# Mutating a minibinder against LolB

The target was the outer-membrane lipoprotein LolB from Pseudomonadota.

Target sequence: MKQFKSLALIATVGLSIAACSAQKSIAPEAIVAVSKPQTTTPTLSPWERRQLKMGAMQSWDMTGRAALKFNGDGWTFGLNWLQKNKQQYVLQIKNPITGTVLAQLEQSPGKAVLKAQGKVHQGADAERLLEDQMRVKMPVNGMPYWVRGVMAPQYALGKVKLDAAGRPTQITQEGWVIDYSQYQDGDFAALPGKVNISRQQDKVNVRILAKKWQVR

Starting binder: MKLDFSSPESLISSLASSLSSLSPEGKEKVKKIYDEIFPGEFIQFDSDDFLDSDDEDKLLYTFAKYIVEKKGNSPKGKKFLEKVQKFLDSQ

Predicted complex (target, then binder):
Amino acid sequence: MKQFKSLALIATVGLSIAACSAQKSIAPEAIVAVSKPQTTTPTLSPWERRQLKMGAMQSWDMTGRAALKFNGDGWTFGLNWLQKNKQQYVLQIKNPITGTVLAQLEQSPGKAVLKAQGKVHQGADAERLLEDQMRVKMPVNGMPYWVRGVMAPQYALGKVKLDAAGRPTQITQEGWVIDYSQYQDGDFAALPGKVNISRQQDKVNVRILAKKWQVR
Amino acid sequence: MKLDFSSPESLISSLASSLSSLSPEGKEKVKKIYDEIFPGEFIQFDSDDFLDSDDEDKLLYTFAKYIVEKKGNSPKGKKFLEKVQKFLDSQ
């Protein structure tokens, strides 16, 4: 499924470099210093390791709040994102104060379902469905990747700006500009706490405060 | 706890203060009143405080501001405030 075979030449590392090791005790620690050669495996940057590790995630949840600006209007809502696998998700749009679900968007292969205001709409593509039914250009097709701070693999390779840990501070892909801050910790694979997604030509800005992540 | 209708600013402040002072059960009652009066309505209110704040008092203040500024002159908004006042009177 994944095309990692050439990148998976990472050999298991050997051991201490010692013309060791003629020492013994009763505890059986006969040390044979056998190591596999590692001279042929390229070293991946922290960003490349992030893209691989985060791109392999299939199942996760995110809970938070979001603000949408579109054509000069603004909305604030609670957000609950359930990613079931790479091709299936459920996105709930909630009242940020009461917690009541106001809309639910589901995407599976070839099928999107939008439930809002007592009505059910269907289409092939979630982005198209939102545009047709709600008149909103929400970037939901890229968001499963962008909210986690990686490029969406279905699009042409974009541009990235990185912090010292190799995590994006900004991704540009498909004309979208995604700004990141408030990473959970200092790890190269940390999930972002704040995500700003915009495309000026569409007059769209989505700001996300990711309050809670759960990765399975 | 009483809503002060003498100005929009005093109404916002008194509503926010009253909501902050309610027990968890009282807060849930007000949320039910809201959902009954505004079923399925999105909050069209662009506020960084709504997005960024972890402080419940600040969120409730911003919610009060939304109610008064965006809904306060509407029949539904007046009904909401009326029902909230009635509930607060029963406390």

All structures and binding outcomes here were computed, and none was tested experimentally.

1. Our calculations indicated that I43D, L51V and S53F strongly disfavored complex formation. In the starting binder, I43 rested against target P96, L51 against target R65, A66, R207 and L209, and the S53 backbone hydrogen-bonded to R65. The variant could not be placed reliably, so lost hydrophobic packing was only a possible cause. The starting design remained the current lead.

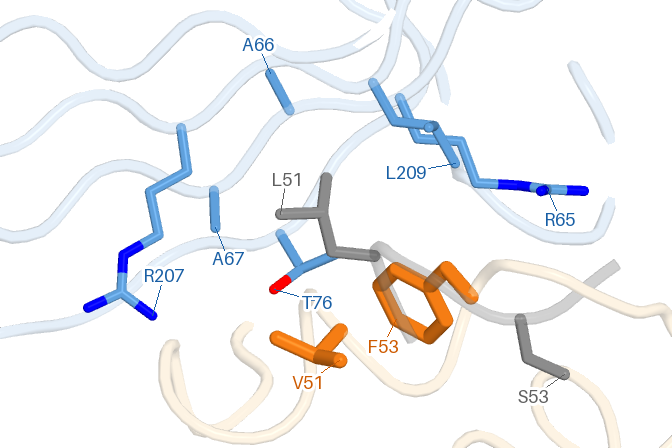
S53F and L51V near target R65, R207 and L209, with old side chains in gray, new ones in orange and target residues in blue. Here and below, any dashes link polar atoms that lie close in one sampled model; the discussion ignores those that don't recur across predictions.

2. In this binder, F42D and F50I were predicted to reduce binding sharply. F42 had covered target I93, L102 and A103, while F50 lay against target T76 and I97. No trustworthy complex emerged, but a charged aspartate would plausibly suit the greasy patch under F42 poorly.

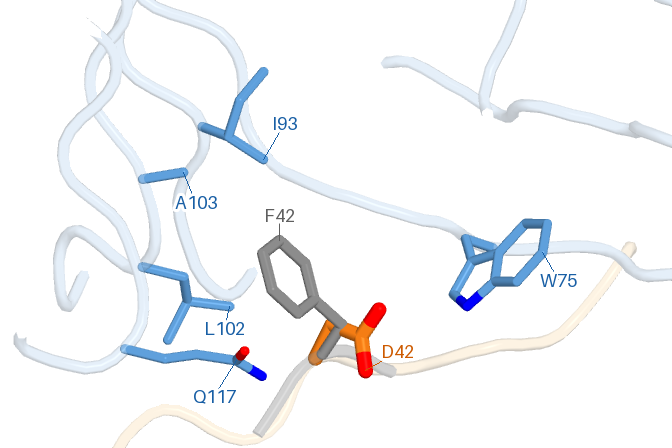
F42D near target I93, L102 and A103, with the variant laid onto the earlier pose.

3. The predicted affinity with D35N, Q44A and L59Y trailed far behind the current lead's. N35 kept a hydrogen bond to target T100 but lost the one to T98, and A44 gave up a bond to target D73 and most contact with W75. Y59 reached target I97 and the P96 backbone, apparently without making up the difference.

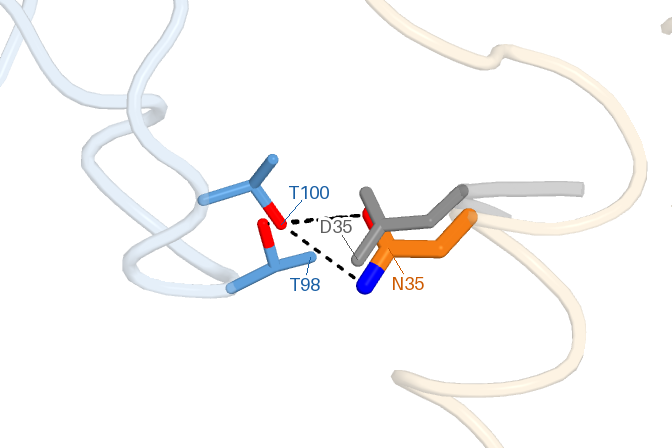
D35N beside target T98 and T100.

4. Relative to the current lead, K31A with F63V was expected to bind far worse. The smaller side chains still touched target T98 and I97, respectively, so their own contacts did not explain the drop. Losses elsewhere may have mattered, including the backbone hydrogen bond from binder F45 to target T76.

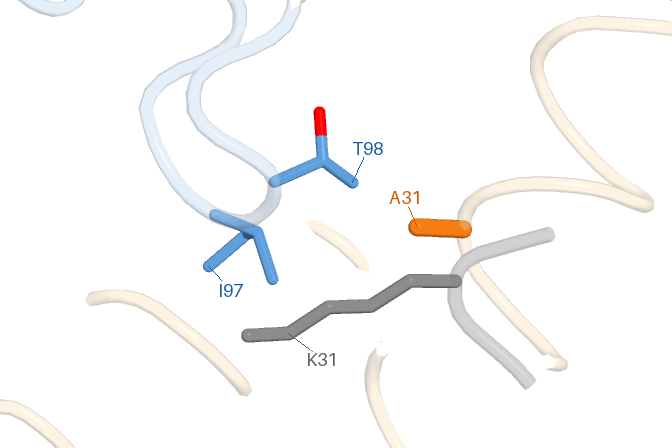
K31A beside target I97 and T98.

5. The short version for I43A and D48N: worse predicted binding. A43 preserved the backbone pairing with target T76 and the contact with P96. Neutral N48 turned a salt bridge with target R207 into a hydrogen bond, so weaker charge attraction, a smaller side chain at 43, or both could have been responsible.

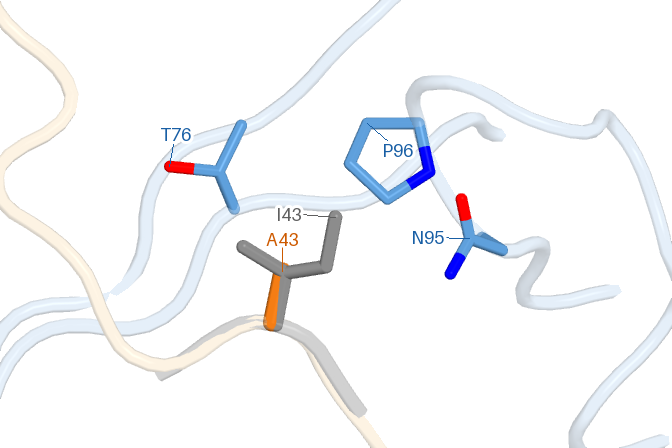
I43A near target T76, N95 and P96.

6. The binder carrying Q44D, D46E and L59D underperformed the current lead in modeled binding. E46 retained salt bridges to target K69 and R207, and D59 swapped packing against target R65 for a salt bridge. That new charge pair seemingly could not offset D44 losing the hydrogen bond to target D73 and binder L51 losing its backbone bond to R65.

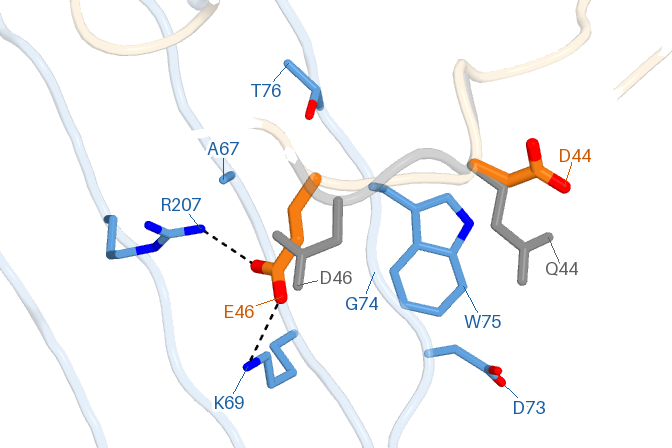
D46E and Q44D near target K69, D73, W75 and R207.

7. Our calculations indicated that D35S, I43D and Q44N were roughly neutral toward complex formation. S35 lost the hydrogen bonds to target T98 and T100, and D43 the backbone pairing with target T76. In exchange, D43 bonded to target N95, and N44 to target G74 and T76. Gains and losses apparently balanced, and the starting design stayed in place.

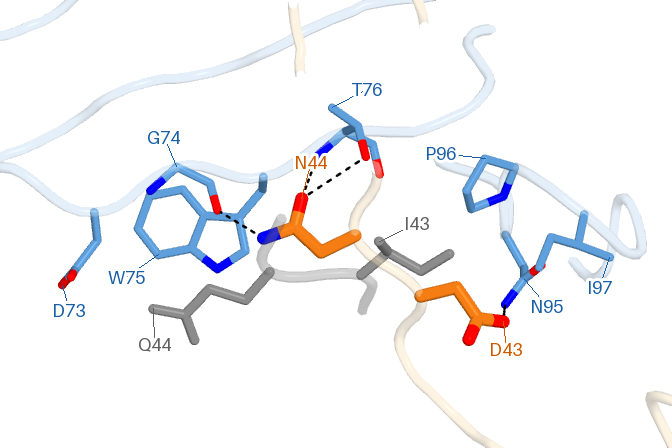
I43D and Q44N near target G74, T76, N95 and P96.

8. In this binder, D46E, L51G and L59T greatly reduced predicted binding. Lacking a side chain, G51 only grazed target L209, where leucine had filled a broad patch. E46 lost the salt bridges to target K69 and R207, although it had held them in variant 6, which suggested a wider disturbance. T59 did gain a hydrogen bond to target R65.

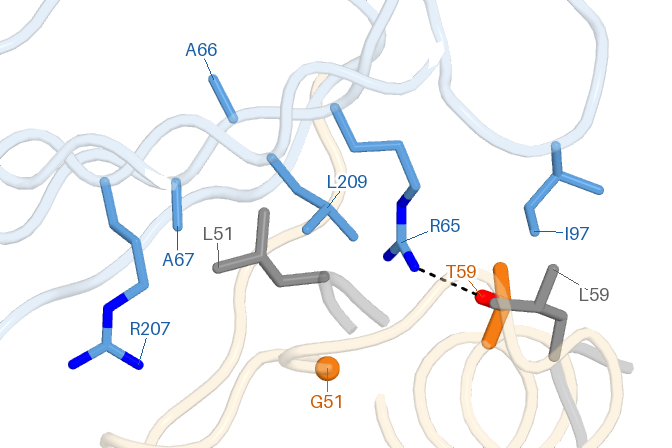
L51G and L59T near target R65, I97, R207 and L209.

9. The computed affinity with E41F, Q44L and F45M fell far below the current lead's. F41 gained hydrophobic contact with target I93 and L102. However, M45 lost the backbone bonds to target G74 and T76, and L44 traded the bond to target D73 for a backbone bond to T76. The binder loop may have sat less securely along the target strand.

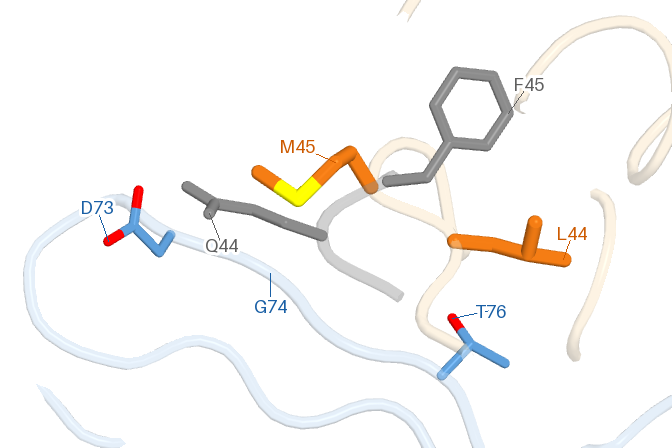
Q44L and F45M near target D73, G74 and T76, with the old binder laid onto the new pose.

10. Relative to the current lead, F42S with S53A was predicted to bind much worse. Small, polar S42 only brushed target W75 and L102, while A53 kept the backbone bond to target R65. The vacated hydrophobic patch seemed the likelier cause, though binder D54 also lost its salt bridge to target K211.

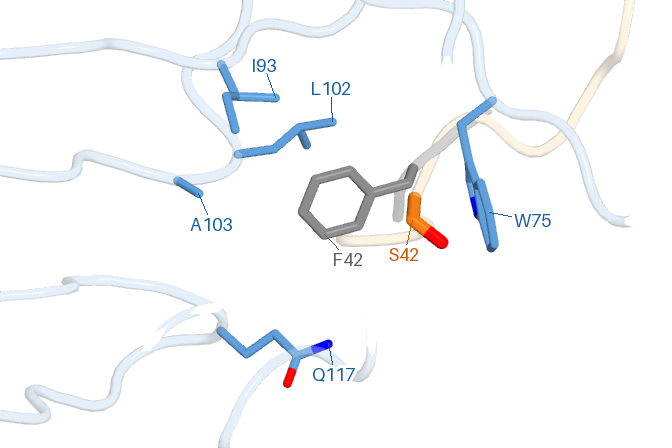
F42S near target W75, I93 and L102.

11. The short version for Q44D, F50V and T62Y: weaker expected binding. D44 again lost the hydrogen bond to target D73, and V50 no longer reached target I97, probably because valine is shorter. Y62 found no lasting partner on the target. The starting design was still the current lead.

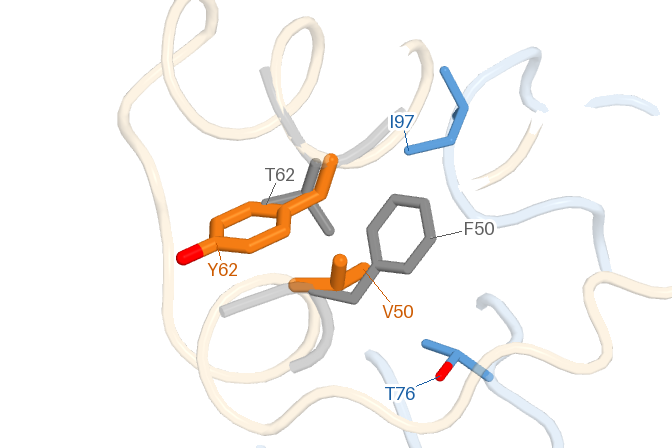
F50V and T62Y with target T76 and I97.

12. The binder carrying G40L, I43M and L59I outperformed the current lead in predicted binding. L40 settled against target Q117, and M43 kept the backbone pairing with target T76 while spreading across N95, P96 and I97. I59 made only glancing contacts, so broader loop packing was a plausible source of the gain. All three mutations were carried forward.

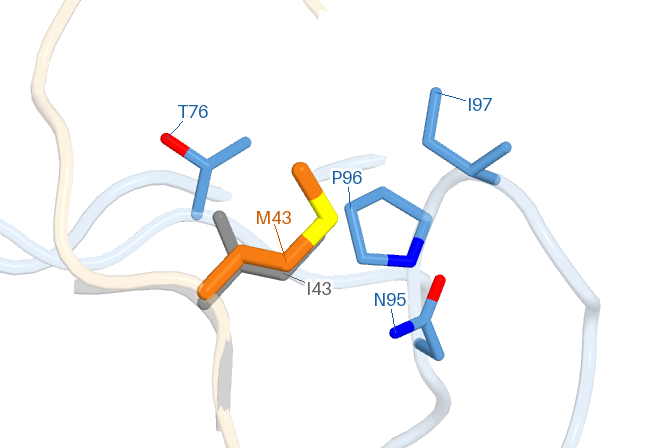
I43M near target T76, N95, P96 and I97.

13. Our calculations indicated that F42P, M43P and Q44H heavily disfavored complex formation. P42 lost contact with target I93, while H44 stayed against target W75. Proline has no backbone NH to donate, which may explain why P43 no longer paired with target T76. Binder F45 also lost its bonds to that strand, and the current lead was unchanged.

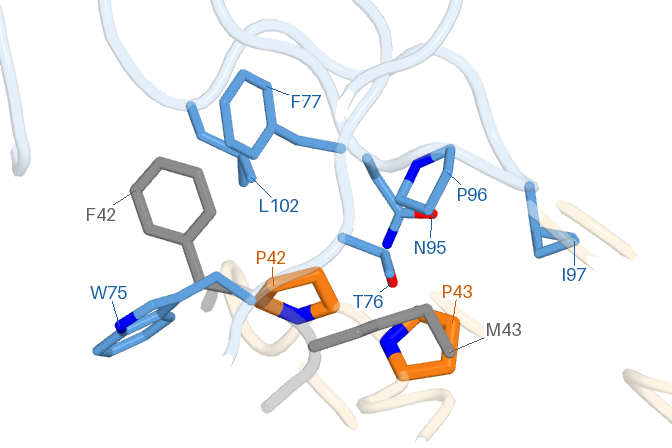
F42P and M43P near target T76, N95, P96 and L102.

14. In this binder, Y34L and F45M boosted predicted binding. L34 touched target I97 as well as T98. M45 gave up backbone pairing with target G74 but kept its bond to T76 and extended onto P96 and I97. F45M had also appeared in variant 9, so its value probably depended on the surrounding residues. Both mutations joined the current lead.

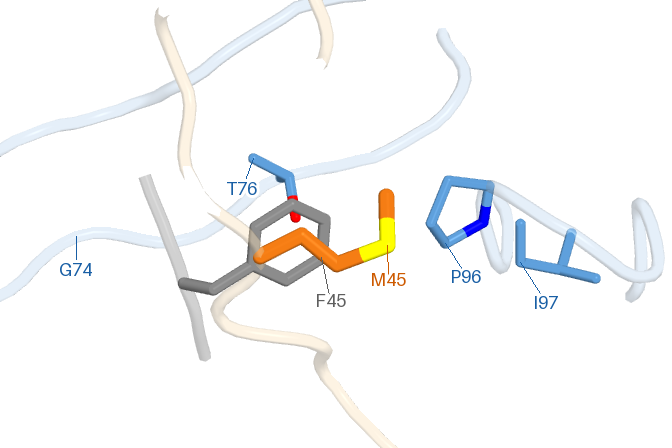
F45M near target G74, T76, P96 and I97.

15. The modeled affinity with M45Y, D52W and S53Y lagged far behind the current lead's. W52 gained packing around target K194 and L209, and Y53 kept the backbone bond to target R65. Y45 regained pairing with target G74 but lost methionine's packing against T76, P96 and I97. That loss, along with hydrogen bonds lost by binder M43 and Q44, may have outweighed the gains.

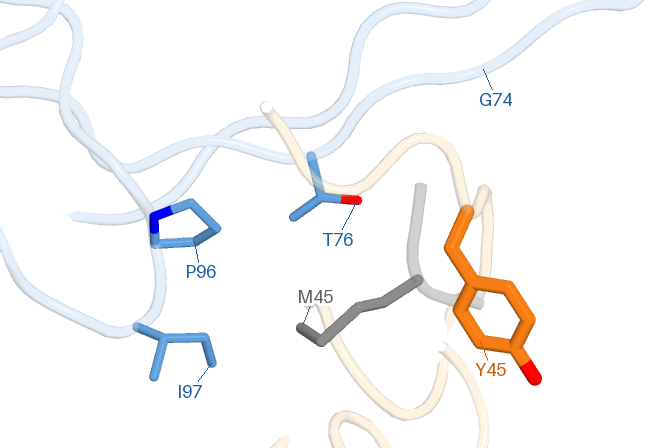
M45Y near target G74, T76, P96 and I97.

16. Relative to the current lead, the variant with E41K, F42W and S47A was expected to bind better. F42 had been touching target L102 and M134, and the larger W42 added W75 and I93. K41 remained peripheral and A47 lost a hydrogen bond to target R207, so fuller hydrophobic coverage was a plausible explanation, though no mutation was tested alone. All three were kept.

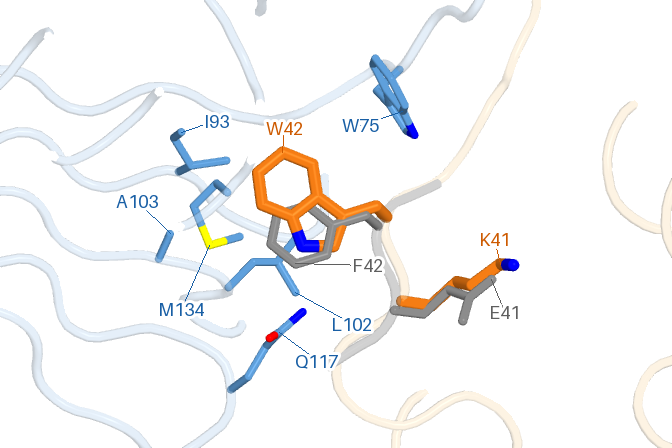
F42W and E41K near target W75, I93, L102 and M134.

17. The short version for M43P, A47L and D54E: far worse predicted binding. M43 had made backbone bonds to target T76, A47 had sat lightly near target A67, and D54 had formed a salt bridge with target R65. The variant gave no dependable pose, though proline may again have disrupted the backbone pairing. These mutations were discarded.

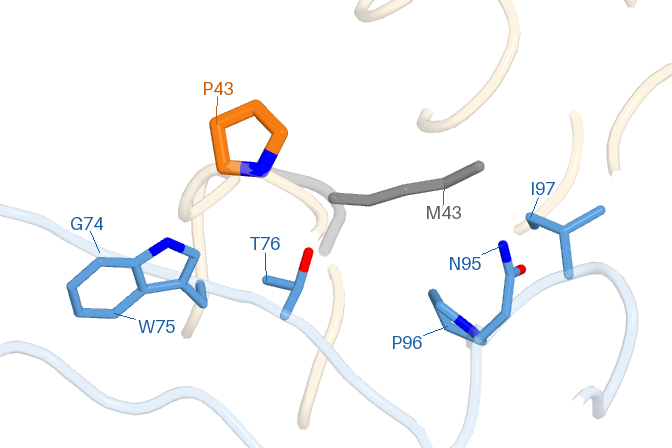
M43P near target T76, P96 and I97, with the variant laid onto the earlier pose.

The best design overall was variant 16, predicted to bind far better than the start. It carried Y34L, G40L, E41K, F42W, I43M, F45M, S47A and L59I.

Final binder: MKLDFSSPESLISSLASSLSSLSPEGKEKVKKILDEIFPLKWMQMDADDFLDSDDEDKILYTFAKYIVEKKGNSPKGKKFLEKVQKFLDSQ

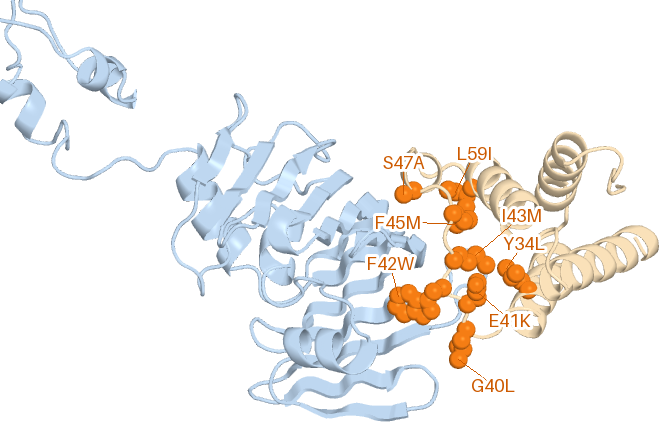
The final complex, with the target in pale blue, the binder in pale orange and side chains that differ from the start as orange spheres.

Against LolB, the predictions favored a binder loop that combined backbone hydrogen bonds with hydrophobic packing. Binder position 42 did best with a large aromatic against target W75, I93, L102 and M134. Flexible methionines at 43 and 45 covered target P96 and I97 while their backbones bonded to T76, although M45 depended on context and D43 was tolerated in one combination. Position 44 favored an amide able to hydrogen-bond to the same strand.

Around that loop, the predictions favored keeping bulky hydrophobic residues at binder 50 and 51, against target R65 and its neighbors, and at 63, against target I97. They also favored three binder aspartates: D35 facing target T98 and T100, D48 facing target R207, and D54 facing target R65 and K211.

The changes to avoid, by these predictions, were a nonaromatic residue at binder 42, proline at 43, aspartate at 44 and smaller side chains at 50 or 51. Every variant combined several mutations, so each of these preferences remained an inference.